Residue Replacements in a Minibinder against a DUF1905 Domain-Containing Protein

The target is a DUF1905 domain-containing protein from Aureicoccus marinus, and the binder is a minibinder of 64 residues. Every structure described here is modelled, and every effect on binding is computed, not measured. Each round makes one or more replacements in the parent sequence, meaning the best design so far. A variant becomes the new parent only if it is predicted to bind better.

Target sequence: MTYQFSGKVWKSGENAGWVFVSLPKDIAKEIRKTLQWQEEGWGRMKATAITKHKEWETAIWFDKKQDTYLLPLKAEIRKKAQIELGDIIEVEVKL

Starting binder sequence: QSEEEIIAALAEIAKEKIKEKGKDVSEYVLNFAEFDKEEGVALLVYANKKENLLFYLPASALNQ

The predicted pose of the binder on its target:
């Protein structure tokens, strides 16, 4: 399944943290309704992410606090795709 | 020195933090772990059927 969305880049944590984009809640509901059975025994979904023509293998997890899935953006990807905190990026996620 | 070794060591610290929260460590499985060399921080996600617990741990946490 392939999902396309725009999301704002944000950082979790005040001191040490990780950079994410959140999936829109309507997409998260769709994923939970139709694909939750694909969650591995560790509670994650493997994903292929694409932004600004850069593609990488990653995972998403449902976060209770935000009531949606979080997609991590490690520094290597942000450097290659020239992504900064606060940017709005177009993202494609393949599950 | 390898990312795998750093992650494994930080995962043990994260288990201690789960225990400190009064939770049963055996209920959780490490479901994601990555180390960001640029930030010097690991993201570790422990999950059970109810929740994901996210831990952001710097490599410096392995120093005394």
């Amino acid at each position: 399944m392939t999902y396309q969305f725009s999301g704002k880049v944000w950082k979790s944590g005040e001191n040490a943290g990780w950079v994410f984009v959140s999936l829109p809640k309507d997409i998260a509901k769709e994923i939970r309704k139709t694909l939750q059975w694909q969650e591995e025994g560790w509670g994650r979904m493997k994903a292929t992410a694409i932004t600004k023509h850069k593609e990488w293998e990653t995972a998403i997890w449902f976060d209770k606090k935000q009531d949606t899935y979080l997609l991590p953006l490690k520094a290597e990807i942000r450097k290659k795709a020239q992504i900064e905190l606060g940017d709005i990026i177009e993202v494609e996620v393949k599950l | 020195q390898s990312e795998e070794e750093i992650i494994a060591a930080l995962a043990e610290i994260a288990k201690e933090k789960i225990k400190e929260k009064g939770k049963d460590v055996s209920e959780y499985v490490l479901n994601f772990a990555e180390f960001d060399k640029e930030e010097g921080v690991a993201l570790l996600v422990y999950a059970n059927k109810k929740e994901n617990l996210l831990f952001y741990l710097p490599a410096s946490a392995l120093n005394q």

The starting design meets the target through three strands and the loop between the first two. On the first strand, binder Val29 and Asn31 lie against target Trp42, while binder Phe32 covers target Ala59 and Trp61. Further along, binder Glu34 and Asp36 contact target Trp18, and Asp36 also hydrogen-bonds to the backbone of target Ala75. In the loop, binder Glu38 and Glu39 form salt bridges with target Lys79 and Arg78. On the second strand, binder Leu43 rests among target Trp18, Phe20 and Trp61. On the third, binder Asn52 reaches the backbone of target Phe62, and binder Tyr56 hydrogen-bonds to target Ser12 while covering the surface from Ser12 to Phe20. The target therefore offers two kinds of surface: a broad patch rich in tryptophan, and a positively charged edge made by Lys74, Arg78 and Lys79.

1. The replacements are V29R + L30R + E39A. From what the model says, together they likely diminish binding, so the parent sequence stands. In the parent, binder Val29 packs against target Trp42, Leu30 only grazes the same residue, and Glu39 pairs with target Arg78. Alanine has no charge with which to keep that salt bridge, which may contribute to the loss. The variant's pose is too uncertain to show its new contacts, however, and the three replacements cannot be judged separately.

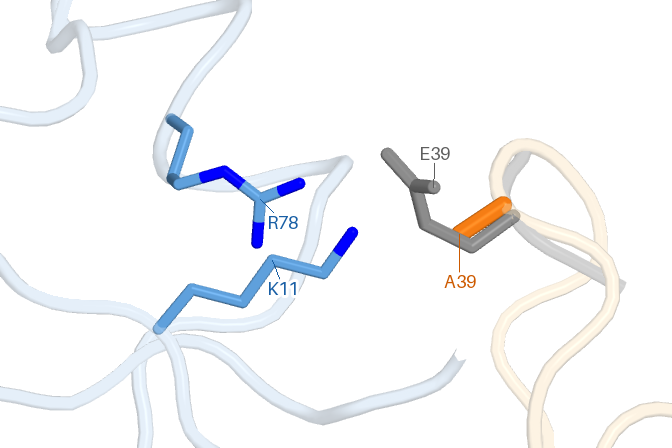
E39A in the binder, with the old side chain in gray, the new one in orange, and target residues Lys11 and Arg78 in blue. These views use one predicted model apiece and draw its polar contacts as dashes; a bond that most other predictions lack is treated as absent in the text.

2. The replacement is Y56F, on the third strand. The Y56F variant of the binder is predicted to engage the target less strongly than the parent sequence does, and it is not carried forward. Binder Tyr56 hydrogen-bonds to target Ser12 and packs against target Ser12, Ala16, Gly17, Trp18 and Phe20. Phenylalanine keeps the aromatic ring but lacks the hydroxyl, so losing the bond to Ser12 may be what costs here. The variant has no reliable modelled pose, and this remains a tentative reading.

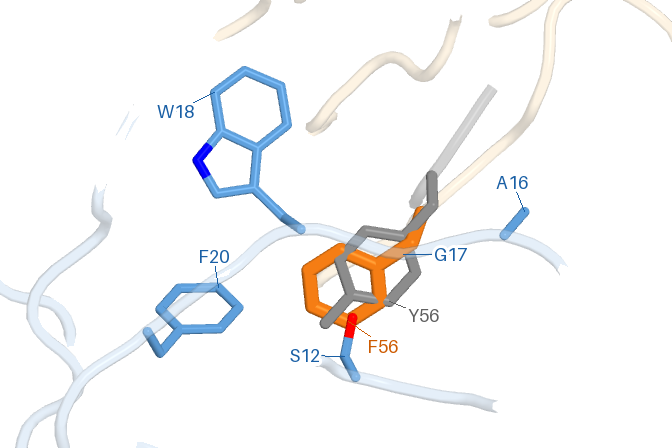
Y56F in the binder, shown with target residues Ser12, Ala16, Gly17, Trp18 and Phe20.

3. The replacements are V29R + E34D + N52Q. If this combination is tested, it should come out ahead of the parent sequence, and all three replacements are carried forward. Binder Arg29 touches target Trp42 only lightly, where Val29 packed against it. Binder Asp34 keeps the contact with target Trp18 that Glu34 had, and adds packing and a salt bridge with target Lys74. Binder Gln52 gives up Asn52's packing on target Trp61, but hydrogen-bonds to the backbone of both Phe62 and Lys64 and packs against Lys64. Nearby, the backbone of binder Phe35 gains a hydrogen bond to target Lys74. The new charge pairing and the extra hydrogen bond plausibly help, but the round does not separate the three contributions.

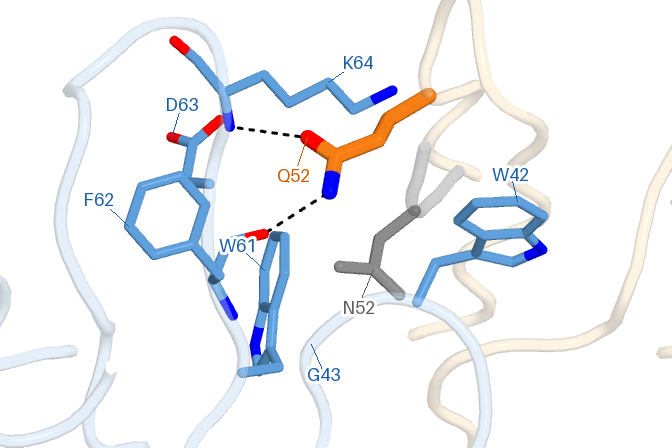
N52Q in the binder, shown with target residues Trp42, Gly43, Trp61, Phe62, Asp63 and Lys64.

4. The replacement is L54Y, on the third strand. If L54Y is made, binding to the target is likely to be better, and the replacement joins the parent sequence. Binder Leu54 packs only against target Trp61. Binder Tyr54 keeps that contact, adds packing on target Leu70, and hydrogen-bonds to target Trp61 and Asp63. A likely reason is that tyrosine joins an aromatic ring to a polar hydroxyl, and so can use both the greasy and the polar features of this spot.

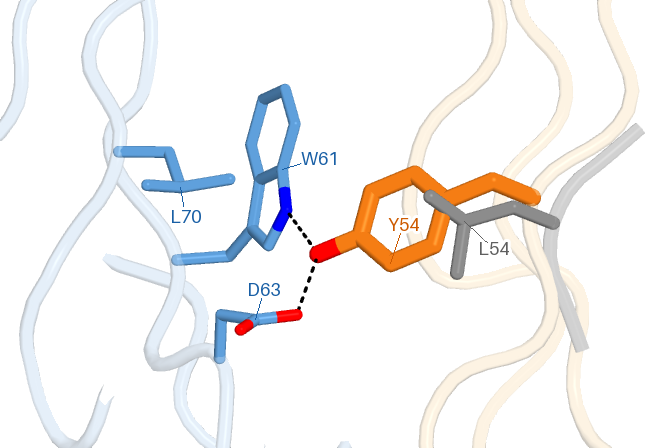
L54Y in the binder, shown with target residues Trp61, Asp63 and Leu70.

5. The replacements are E38R + E39L + Y56N. From what the model says, this combination likely diminishes binding, and none of it is kept. Binder Glu38 forms a salt bridge with target Lys79, whereas Arg38 sets a positive charge close to that same lysine. Binder Leu39 loses the salt bridge with target Arg78 but packs against target Gly17 and Trp18. Binder Asn56 loses the hydrogen bond to Ser12 and most of Tyr56's packing, keeping Gly17 and hydrogen-bonding to the backbone of Trp18. The like charges at position 38 and the smaller side chain at position 56 are both plausible causes, and the round cannot divide the blame.

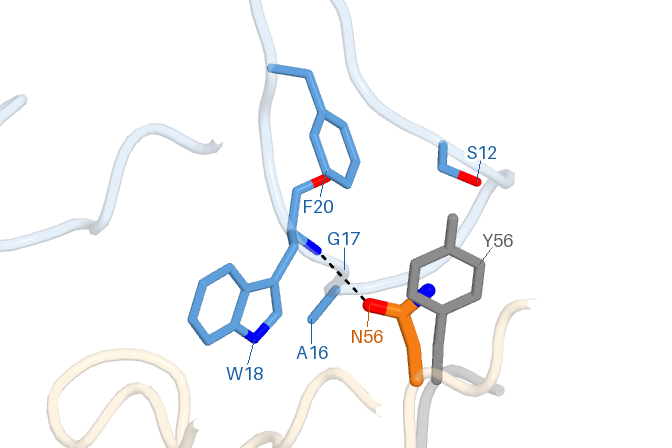
Y56N in the binder, shown with target residues Ser12, Ala16, Gly17, Trp18 and Phe20.

6. The replacement is Y56F again, now in the improved parent sequence. The Y56F variant of the binder is predicted to engage the target about as strongly as the parent sequence does, so the parent is left unchanged. Binder Phe56 gives up the hydrogen bond to target Ser12, but still packs against Ser12, Ala16, Gly17 and Trp18, and adds Gly13 and Phe20. The additional packing may offset the lost bond. The same replacement looked worse in the starting design, so its predicted effect depends on the surrounding sequence.

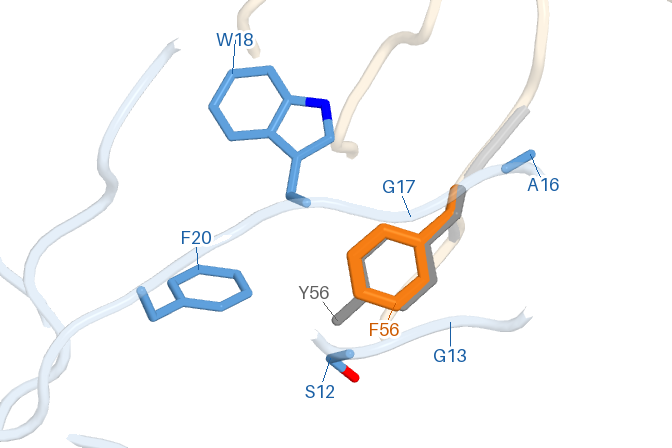
Y56F in the binder, shown with target residues Ser12, Gly13, Ala16, Gly17, Trp18 and Phe20.

7. The replacement is D34Y, on the first strand. If D34Y is tested, it should come out far behind the parent sequence, and it is dropped. Binder Asp34 packs against target Trp18 and Lys74 and forms a salt bridge with Lys74. Tyrosine is bulkier and carries no negative charge to pair with that lysine, which probably contributes to the loss. No dependable pose is available for the variant, so its own contacts remain unknown.

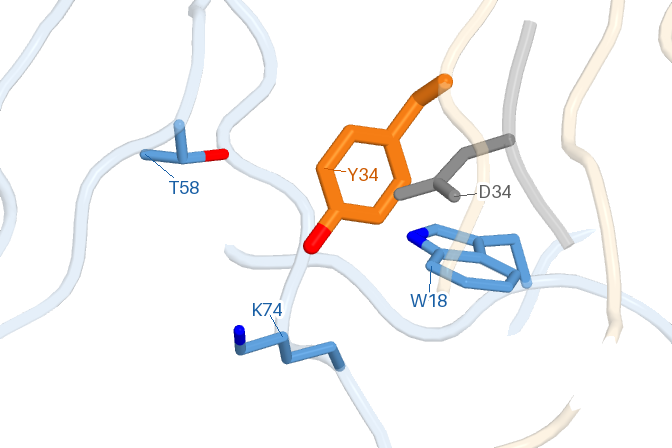
D34Y in the binder, shown with target residues Trp18, Thr58 and Lys74.

8. The replacement is R29Y, near the start of the first strand. If R29Y is made, binding to the target is likely to be poorer, and Arg29 stays. Binder Arg29 packs against target Gly41 and Trp42, while Tyr29 makes only slight contact with either. Neighboring binder Asn31 also loses its packing on Trp42, its side-chain hydrogen bond to the Trp42 backbone, and its own backbone's hydrogen bond to Arg44. The weaker hold on this stretch of the target is the likeliest explanation: here an aromatic side chain does not find a good partner in the tryptophan.

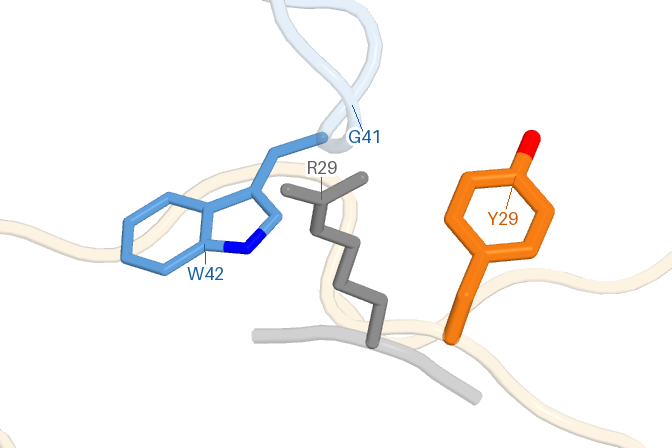
R29Y in the binder, shown with target residues Gly41 and Trp42.

9. The replacement is Y56R, at a position already seen with phenylalanine and asparagine. From what the model says, Y56R likely diminishes binding, and the parent sequence keeps Tyr56. The tyrosine's hydrogen bond to target Ser12 disappears, and its packing across Ser12, Ala16, Gly17 and Trp18 shrinks to faint contact with Ala16 and Trp18. Binder Asp34 and Asp36 also lose their packing on Trp18. Arginine is long and charged, and it seems a poor substitute for an aromatic ring on this largely nonpolar patch.

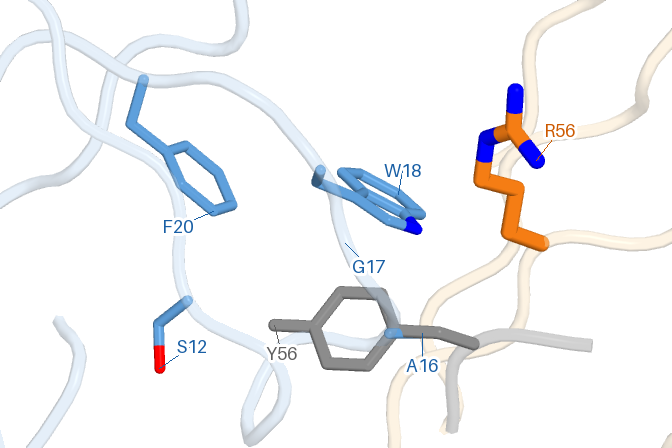
Y56R in the binder, shown with target residues Ser12, Ala16, Gly17, Trp18 and Phe20.

10. The replacements are N31M + F35Y + Y56F. The variant carrying all three is predicted to engage the target about as strongly as the parent sequence does, and none is carried forward. Binder Met31 gives up Asn31's hydrogen bond to the backbone of target Trp42, but packs against both Trp42 and Trp61. Binder Tyr35 retains the backbone hydrogen bond to target Lys74. Binder Phe56 loses the bond to Ser12 but keeps the tyrosine's packing, while binder Tyr54 loses its contact with target Leu70. Gains and losses may roughly cancel, though the combination does not show how each replacement behaves alone.

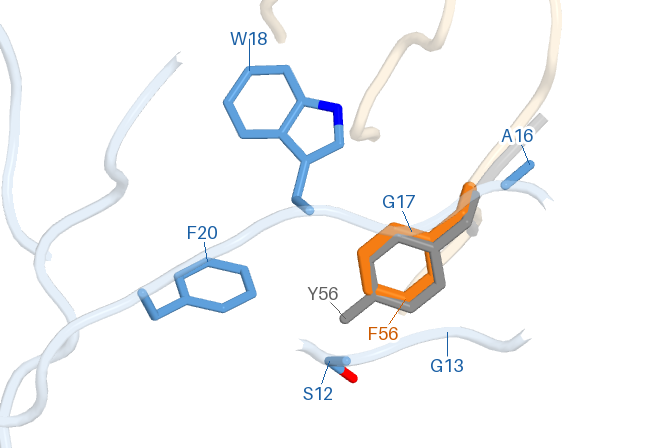
Y56F in the binder, shown with target residues Ser12, Gly13, Ala16, Gly17, Trp18 and Phe20.

11. The replacement is E39L, in the loop. If E39L is tested, it should come out level with the parent sequence, which therefore keeps its glutamate. Binder Glu39 packs against target Ala75 and pairs with target Arg78. Binder Leu39 loses the salt bridge, keeps Ala75, and gains packing on target Gly17 and Trp18. The new nonpolar contact plausibly makes up for the lost charge pairing, since leucine can lie against tryptophan where glutamate does not.

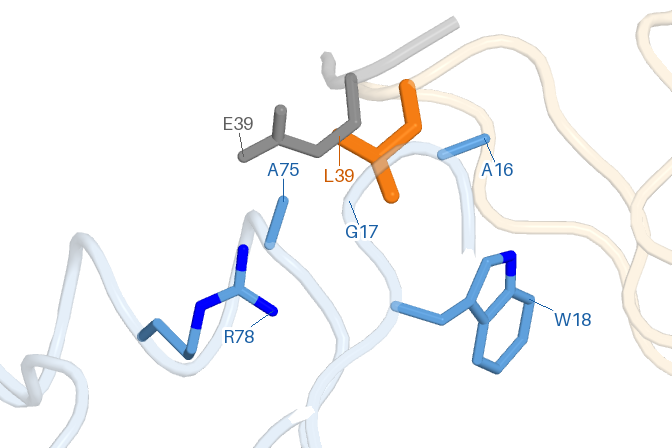
E39L in the binder, shown with target residues Ala16, Gly17, Trp18, Ala75 and Arg78.

12. The replacement is D34A, which trims the side chain facing target Lys74. If D34A is made, binding to the target is likely to be much poorer, and Asp34 is retained. Binder Ala34 still packs against target Trp18, but the salt bridge and packing with Lys74 are gone. On the second strand, the backbones of binder Val41 and Ala47 lose their hydrogen bonds to target Trp18 and Trp42. The missing negative charge is a likely cause, as contact with Trp18 survives without it.

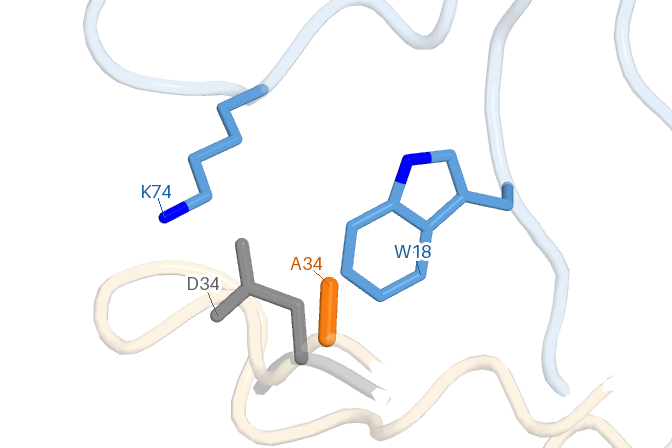
D34A in the binder, shown with target residues Trp18 and Lys74.

13. The replacement is N31M, now made alone. From what the model says, N31M likely enhances binding, and Met31 enters the parent sequence. Binder Asn31's side-chain hydrogen bond to the backbone of target Trp42 is lost. In exchange, binder Met31 packs against both Trp42 and Trp61, and its backbone still hydrogen-bonds to target Arg44. A long, nonpolar side chain probably suits the space between two tryptophans better than a short polar one.

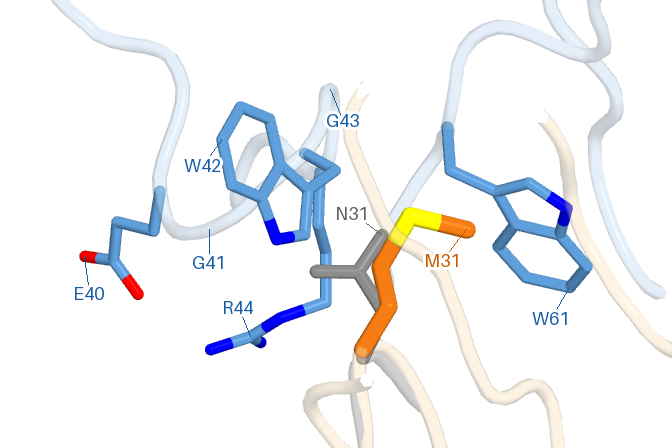
N31M in the binder, shown with target residues Glu40, Gly41, Trp42, Gly43, Arg44 and Trp61.

14. The replacement is L43I, on the second strand. The L43I variant of the binder is predicted to engage the target about as strongly as the parent sequence does, and Leu43 stays. Both side chains pack against target Trp18, Phe20 and Trp61. The backbone hydrogen bonds from binder Met31 to target Arg44 and from binder Val41 to target Trp18 are lost, with no clear predicted cost. Leucine and isoleucine are alike in size and greasiness, which probably explains the similar result.

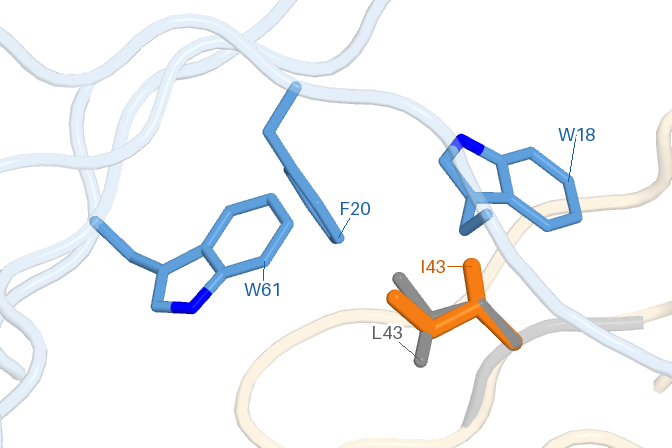
L43I in the binder, shown with target residues Trp18, Phe20 and Trp61.

15. The replacement is D34F, again opposite target Lys74. If D34F is tested, it should come out far behind the parent sequence, which keeps its aspartate. Binder Phe34 packs against target Trp18, Trp61 and Pro72, but has no salt bridge with Lys74. The backbone hydrogen bonds from binder Met31 to target Arg44 and from binder Phe35 to Lys74 also vanish. More nonpolar contact does not appear to compensate for the lost charge pairing.

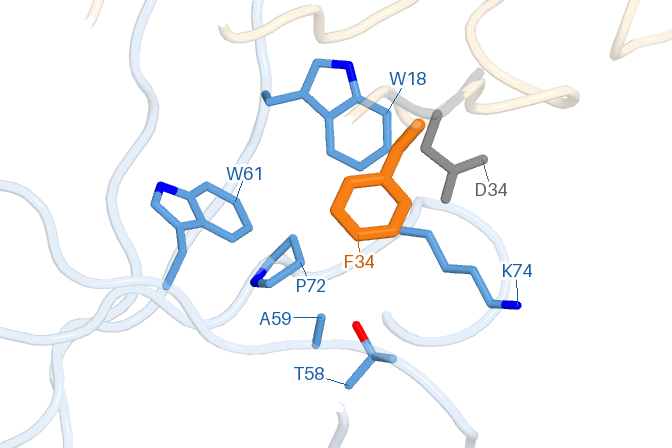
D34F in the binder, shown with target residues Trp18, Thr58, Ala59, Trp61, Pro72 and Lys74.

16. The replacement is L43F, at the position just seen with isoleucine. If L43F is made, binding to the target is likely to be poorer, and Leu43 is kept. Binder Phe43 packs against the same target residues as leucine: Trp18, Phe20 and Trp61. The differences lie nearby, where binder Tyr54 loses its packing on target Trp61 and Leu70, and the backbone of binder Met31 loses its hydrogen bond to Arg44. The larger ring may crowd its surroundings.

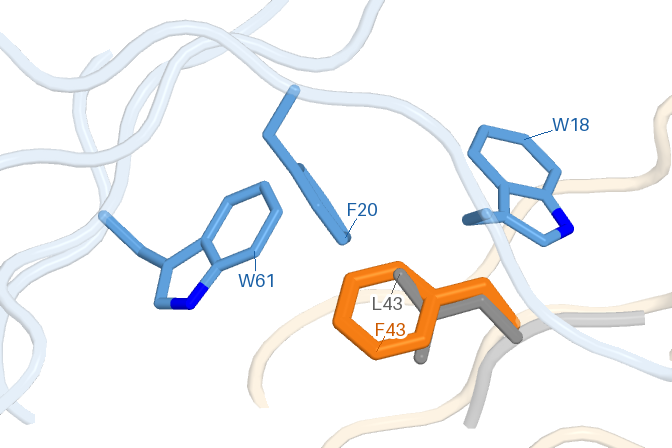
L43F in the binder, shown with target residues Trp18, Phe20 and Trp61.

17. The replacement is A42S, on the second strand. From what the model says, A42S likely diminishes binding by a wide margin, and Ala42 remains. Alanine and serine alike make only marginal contact with target Trp18. The backbone of binder Val41 loses its hydrogen bond to Trp18, but the same loss accompanied L43I without a clear penalty. The contacts therefore do not explain so large an effect.

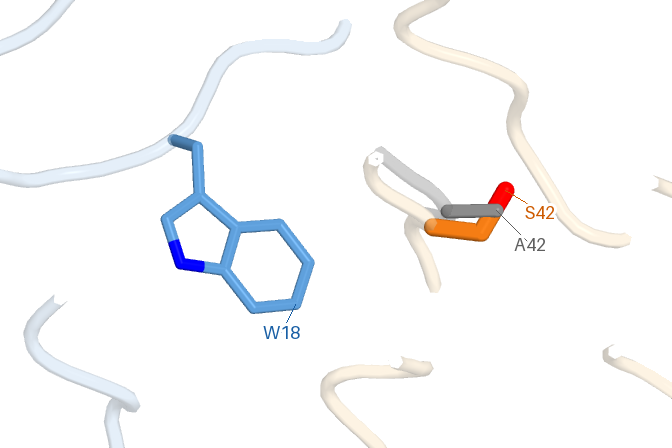
A42S in the binder, shown with target residue Trp18.

18. The replacement is E51W, in the loop before the third strand. The E51W variant of the binder is predicted to engage the target far less strongly than the parent sequence does, and Glu51 stays. Binder Glu51 has little contact with the target, only brushing Lys64, so there is no major interaction to lose. The variant's pose is not reliable enough to interpret, and the contacts leave the size of the drop unexplained.

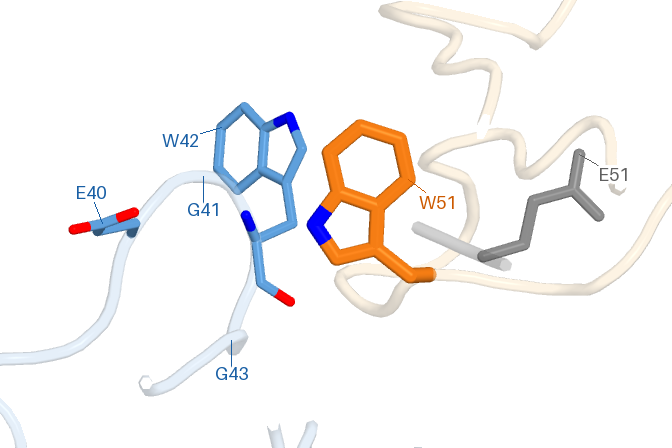
E51W in the binder, with the variant laid onto the earlier design's pose and target residues Glu40, Gly41, Trp42 and Gly43 shown.

The best design overall is the parent sequence as it stands after N31M. It differs from the starting design by V29R, N31M, E34D, N52Q and L54Y, and is predicted to bind far better.

Final binder sequence: QSEEEIIAALAEIAKEKIKEKGKDVSEYRLMFADFDKEEGVALLVYANKKEQLYFYLPASALNQ

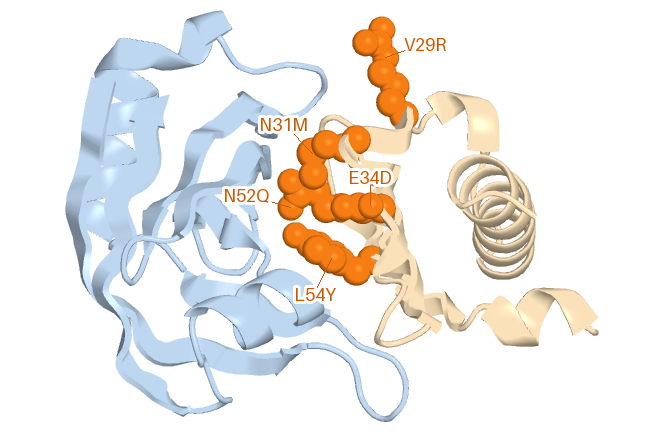
The whole final complex, with the target in pale blue, the binder in pale orange, and the side chains that differ from the start as orange spheres.

Taken together, the predictions favor a binder that covers this target's tryptophans with well-fitted nonpolar and aromatic side chains and places negative charge along its lysine and arginine edge. The clearest charged position is 34. Aspartate there pairs with target Lys74, and alanine, phenylalanine and tyrosine are all predicted to be far worse. Its advantage over the original glutamate is less certain, because that replacement came with two others.

Near target Trp42 and Trp61, methionine at position 31 is favored over asparagine. Tyrosine at position 54 is favored over leucine, as it combines packing with hydrogen bonding. At position 43, leucine and isoleucine look interchangeable, while phenylalanine looks too large. Position 56 favors an aromatic side chain: tyrosine is the safer choice, phenylalanine matches it only in the improved sequence, and arginine is poorer. Asparagine there appeared only in a losing combination.

Arginine at position 29 is favored over tyrosine, but its merit relative to valine is not isolated. Glutamine at position 52 reaches two backbone sites on the target, though its benefit is likewise known only as part of a combination. In the loop, glutamate at position 38 suits target Lys79, and arginine there risks repulsion, with the same caution about combined replacements. Position 39 tolerates either glutamate or leucine.

The predictions also advise against serine at position 42 and tryptophan at position 51, even though neither position makes much contact with the target. Positions at the margin of an interface deserve the same care as those at its center.